Researcher: This site asks a binder to solve two problems at once: greasy and aromatic side chains sit close to charged ones, and a proline- and glycine-containing loop offers mostly backbone. The target is a Roadblock/LAMTOR2 domain-containing protein from Desulfuromonas, and the binder is an antibody Fv. Residues are numbered sequentially along each chain as shown.

Target: MAKVSDFTKKLTALPGVGGYLLSQQGGNILAHNLQDPSYYRQWMEELLQQGAKANSTLGQHQEFRGVSLAVNDERMLLLFPVRQYSLLVVQEVQVGNEQLFQDISALIQDTVDNNN

Starting Fv, HC then LC: VH: QVQLVQSGAEVKKPGASVKVSCKASGYTFTSSDIHWVRQAPGQGLEWMGTIFPGIDQTNYAQKFQGRVSMTRDTSTSTVYMELSSLRYEDTAVYYCARTEAYSLSNPRGGSRRALGYWGQGTLVTVSS VL: QSVLTQPASVSGSPGQSITISCTGTSSDVRYGYYISWYQQHPGKAPKLMIYEVSKRPSGVSSRFSGSKSGNTASLTISGLQAEDEADYYCFSYLSQANQVFGGGTKLTVL

Modeller: Nothing here is measured at the bench: the structures are computed, and each effect is called from a structure prediction model's own confidence in the interface.

Researcher: Take HC Y102L with HC L104W. Y102 packs on target G18, G19, V90 and E92 and hydrogen-bonds to Q35 and E92; L104 sits among target L34, Y39, Y40 and L88. Should the pair go into the affinity-maturation round?

Modeller: No; the pair is predicted to undermine binding, so the starting design remains the incumbent. Neither new side chain gets a trustworthy placement. Leucine cannot replace tyrosine's polar contact with E92, and tryptophan may be too bulky for L104's pocket, but the mutant cannot separate the two.

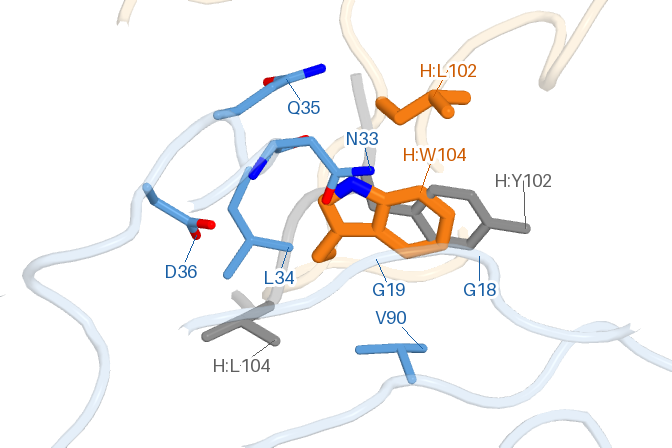
Close-up of HC Y102L and HC L104W laid onto the earlier pose, near target G18, L34, Q35 and V90; old side chains are gray, new ones orange and the target's blue. The close-ups each come from a single predicted structure, whose polar contacts are dashed; the text goes by what most predictions agree on, which may be fewer bonds.

Researcher: Suppose someone swapped in HC L104F alone, at that same greasy contact with L34, Y39, Y40 and L88. Would that be an upgrade for binding?

Modeller: No, more of a wash by prediction, and the incumbent stays. The pose shifts: F104 packs on Y39 and Y40, and its backbone bonds to D36 and Y40. Phenylalanine is still greasy, which probably explains why the site accepts it.

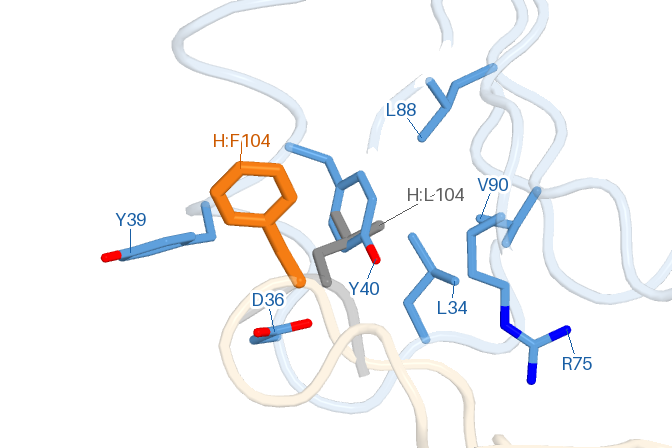
Close-up of HC L104F near target L34, Y39, Y40 and L88.

Researcher: Could you describe how the HC Q57E, HC L104V mutant fares against the incumbent? Q57 hydrogen-bonds to target T12 and Y20, and L104 fills the same greasy pocket.

Modeller: It is predicted to fare worse, so it is dropped. Neither residue is placed with confidence. Valine is smaller than leucine and may fill the pocket less well, while glutamate brings a negative charge where a neutral side chain sat; either could be responsible.

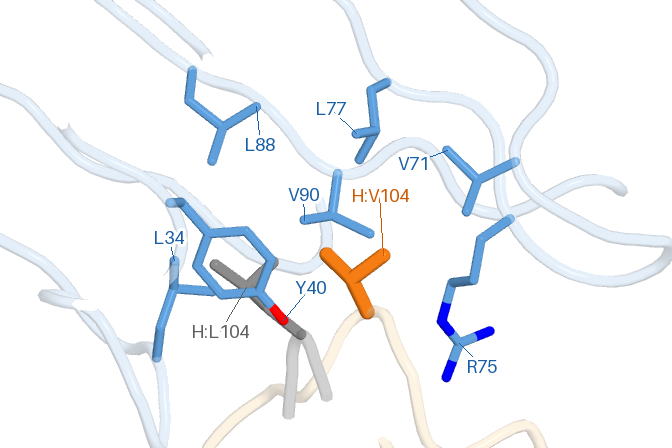
Close-up of HC L104V near target L34, Y40, L88 and V90.

Researcher: Is HC D33N worth pursuing for binding? D33 has no steady contact with the target.

Modeller: Yes, it is predicted to bind better, and N33 joins the incumbent. Yet N33 doesn't touch the target steadily either, and nearby A101 even loses its packing on L34. The substitution removes a negative charge, but the contacts don't explain the gain.

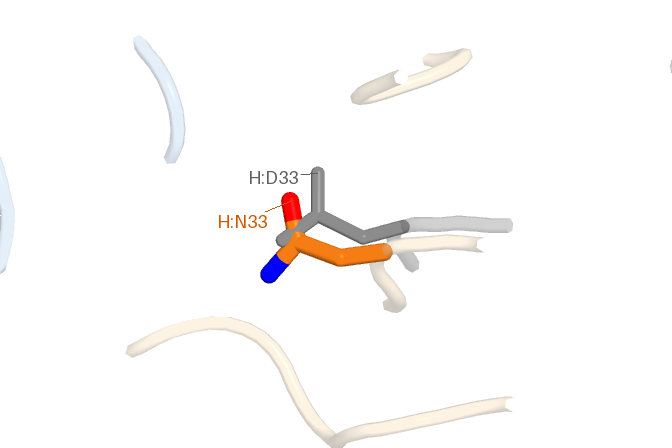
Close-up of HC D33N, with no target residue close enough to be drawn.

Researcher: Should HC S103H go into the affinity-maturation round? S103 packs on target Q35 and hydrogen-bonds to D36.

Modeller: No; it is predicted to undermine binding badly, and S103 stays. H103 packs on Q35 and hydrogen-bonds to it, but the bond to D36 is gone. Histidine is much larger than serine, so crowding is a plausible cause.

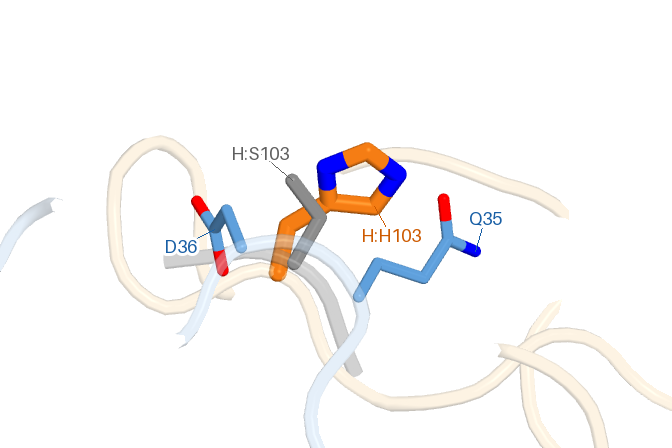
Close-up of HC S103H near target Q35 and D36.

Researcher: Suppose someone swapped in HC G116D and LC G32M together. G116 has no steady target contact, and G32 only grazes Q94. Would that be an upgrade for binding?

Modeller: Yes, a predicted upgrade, and both substitutions join N33 in the incumbent. Neither new residue holds a steady contact. Elsewhere, HC R113 now packs on target G18, and LC R30 and L94 on P15. Any benefit looks indirect, and the pair cannot say which substitution matters.

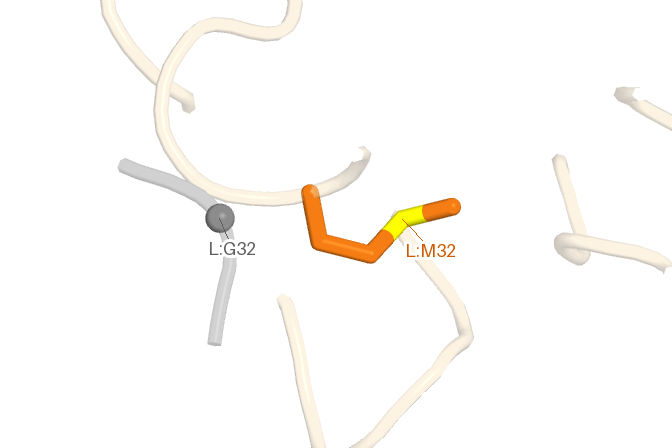
Close-up of LC G32M, with no target residue close enough to be drawn.

Researcher: Could you describe how the HC F52M, LC Y34F mutant compares with the incumbent? F52 packs on target H32 and N33, and Y34 packs on E92.

Modeller: It is predicted to fare far worse, so both old residues stay. M52 keeps N33 but loses H32, while F34 holds E92 and adds Q94 and V95. Losing an aromatic ring beside H32 may be the cost, though this mutant alone can't prove it.

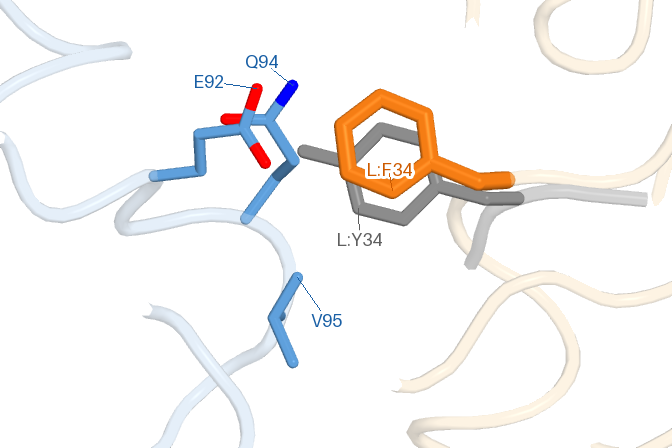
Close-up of LC Y34F near target E92, Q94 and V95.

Researcher: Is the HC S105R, LC I35V mutant worth pursuing for binding? S105 packs on target Y39 and bonds to D36 through both backbone and side chain; I35 has no steady contact.

Modeller: Not for binding; the prediction is essentially unchanged, and the incumbent stands. R105 keeps the backbone bond to D36 and the packing on Y39, but not the side-chain bond. Those surviving contacts probably cushion the swap. V35 still touches nothing steadily.

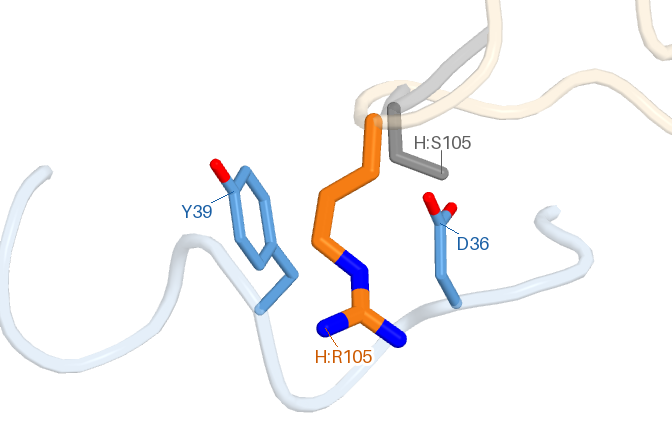
Close-up of HC S105R near target D36 and Y39.

Researcher: Should HC F52A with HC L104Q go into the affinity-maturation round? F52 packs on H32 and N33; L104 packs on L34, Y39, Y40 and L88.

Modeller: No; it is predicted to undermine binding severely, and the incumbent stays. Neither new residue has a reliable position. Alanine gives up most of the aromatic bulk, and glutamine puts a polar group in a greasy pocket. Both probably hurt, but their shares can't be separated.

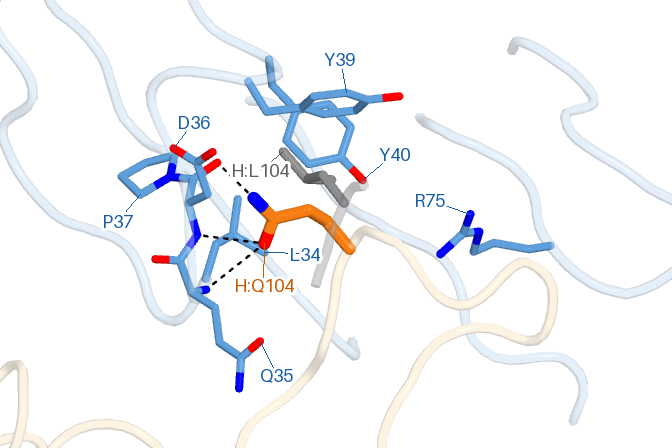
Close-up of HC L104Q near target L34, Y39, Y40 and R75.

Researcher: Suppose someone swapped in LC S95R. S95 packs on target A13 and hydrogen-bonds to its backbone. Would that be an upgrade for binding?

Modeller: No, a steep downgrade by prediction, so S95 stays. R95 has no steady target contact. LC R30 gains a salt bridge with target D103, but that doesn't rescue the mutant. A long, charged side chain probably doesn't fit where a small one nestled against A13.

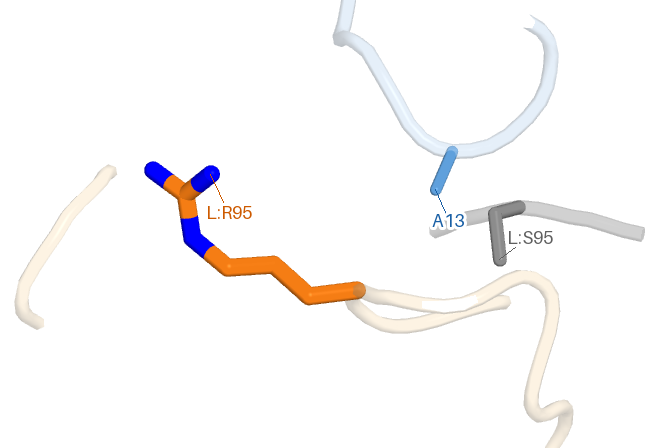
Close-up of LC S95R, with the old binder laid onto the new pose, near target A13.

Researcher: Could you describe how the HC I55L, HC R108N mutant fares against the incumbent? I55 packs on target A31 and H32, while R108 has no steady contact in the current pose.

Modeller: It is predicted to fare about equally, so nothing changes. L55 keeps both contacts, as a greasy residue of similar size might, and N108 only brushes E74 and R75.

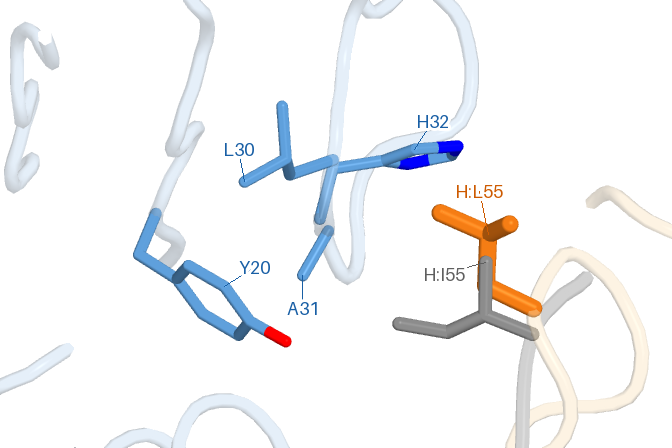
Close-up of HC I55L near target Y20, A31 and H32.

Researcher: Is LC L94Y worth pursuing for binding? L94 packs on target P15.

Modeller: Not for binding; the prediction barely moves, and L94 stays. Y94 still packs on P15, as an aromatic side chain plausibly can, although HC R113 loses its contacts with G18.

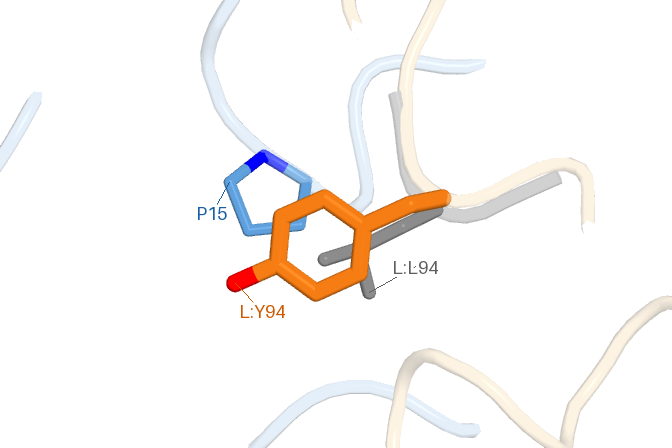
Close-up of LC L94Y near target P15.

Researcher: Should HC D56E with LC Y34F go into the affinity-maturation round? D56 has no steady contact, and Y34 packs on E92.

Modeller: Optional; predicted binding seems unaffected, and the incumbent stays. E56 has the same charge and still no steady contact, while F34 still packs on E92. Since Y34F is tolerated here, F52M looks the likelier culprit in the earlier pair, though D56E could be masking a small cost.

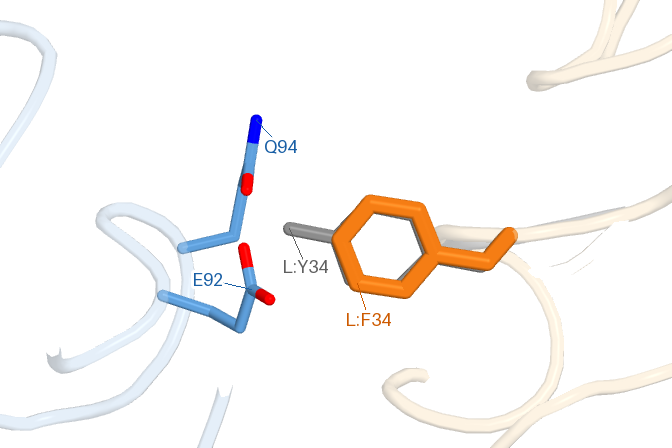
Close-up of LC Y34F near target E92 and Q94.

Researcher: Suppose someone swapped in HC T58S and HC S103G. T58 hydrogen-bonds to target K9 through backbone and side chain; S103 packs on Q35 and bonds to D36. Would that be an upgrade for binding?

Modeller: No, a predicted downgrade, and both residues stay. S58 loses its steady hold on K9, and G103 only grazes Q35, D36 and R75. Glycine has no side chain to make the bond to D36, which may matter, but the two losses arrive together.

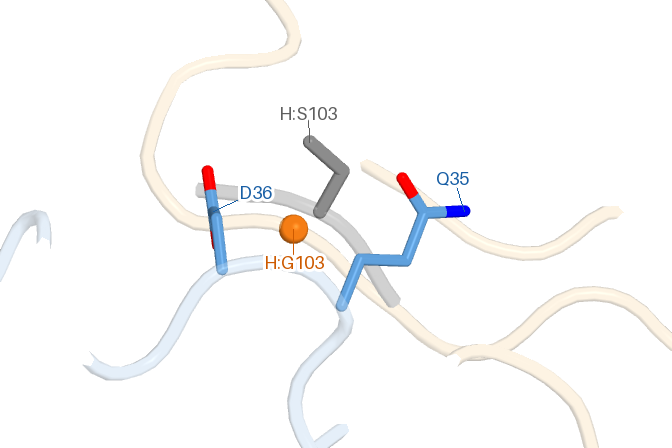
Close-up of HC S103G near target Q35 and D36.

Researcher: Could you describe how HC S31V fares against the incumbent? S31 packs on target Q35.

Modeller: It is predicted to fare about equally, so S31 stays. V31 also packs on Q35. The contact seems not to depend on serine's polarity.

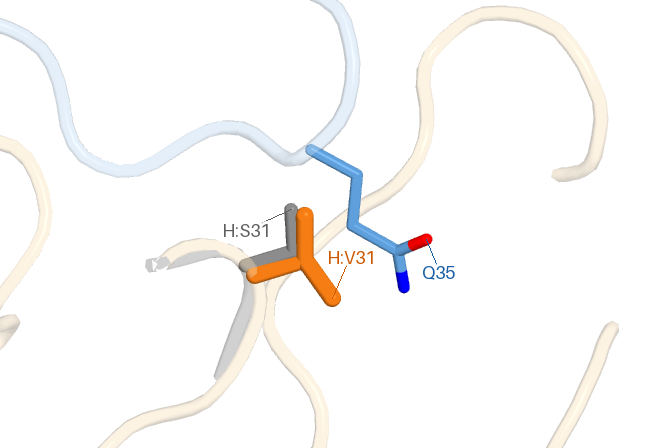
Close-up of HC S31V near target Q35.

Researcher: Is HC T58R worth pursuing for binding, given T58's paired bonds to K9?

Modeller: No, it is predicted to bind worse, and T58 stays. R58 merely brushes K9. Both side chains carry positive charge, so repulsion is a likely reason.

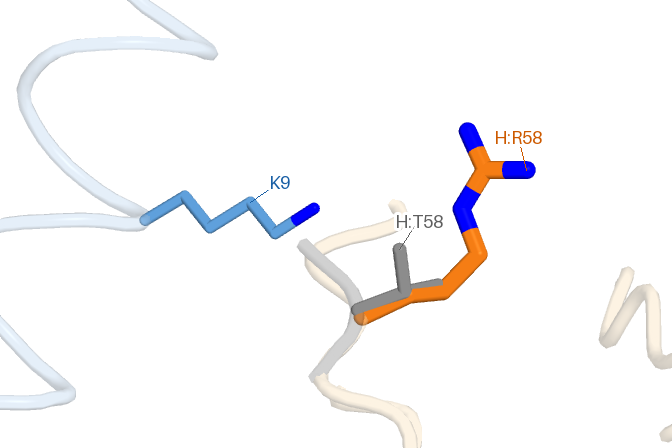
Close-up of HC T58R near target K9.

Researcher: So which design comes out on top?

Modeller: The incumbent carrying HC D33N, HC G116D and LC G32M. It is predicted to be far better than the start, with moderate confidence in its interface.

Final Fv, HC then LC: VH: QVQLVQSGAEVKKPGASVKVSCKASGYTFTSSNIHWVRQAPGQGLEWMGTIFPGIDQTNYAQKFQGRVSMTRDTSTSTVYMELSSLRYEDTAVYYCARTEAYSLSNPRGGSRRALDYWGQGTLVTVSS VL: QSVLTQPASVSGSPGQSITISCTGTSSDVRYMYYISWYQQHPGKAPKLMIYEVSKRPSGVSSRFSGSKSGNTASLTISGLQAEDEADYYCFSYLSQANQVFGGGTKLTVL

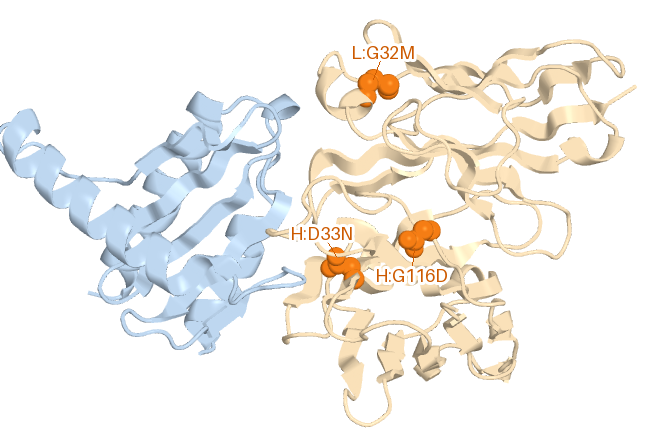
The whole final complex, with the target pale blue, the binder pale orange and the changed side chains as orange spheres.

Researcher: What does this target want from a binder?

Modeller: The predictions favor a greasy residue at HC 104, against L34, Y39, Y40 and L88. Leucine or phenylalanine serves; tryptophan, valine and glutamine all appear in losing pairs. They also favor keeping F52 by H32 and N33, since both replacements came in pairs that fell far behind.

Small polar residues suit the edges: S103 by Q35 and D36, T58 by K9, and S95 by A13. Avoid histidine at 103, and arginine at 58 or 95. Glycine at 103 and serine at 58 failed only together, so their separate costs are open.

There is more freedom at HC 31 and LC 94, where single swaps kept the packing, and probably at HC 55, HC 105 and LC 34, judged from pairs. HC Y102 bridges G18, L34 and V90, and HC R113 pairs its charge with E92; keeping both is prudent, though neither is tested alone. Finally, the three winning substitutions make no steady target contact, so positions just outside the interface deserve attention too, even when the reason stays unclear.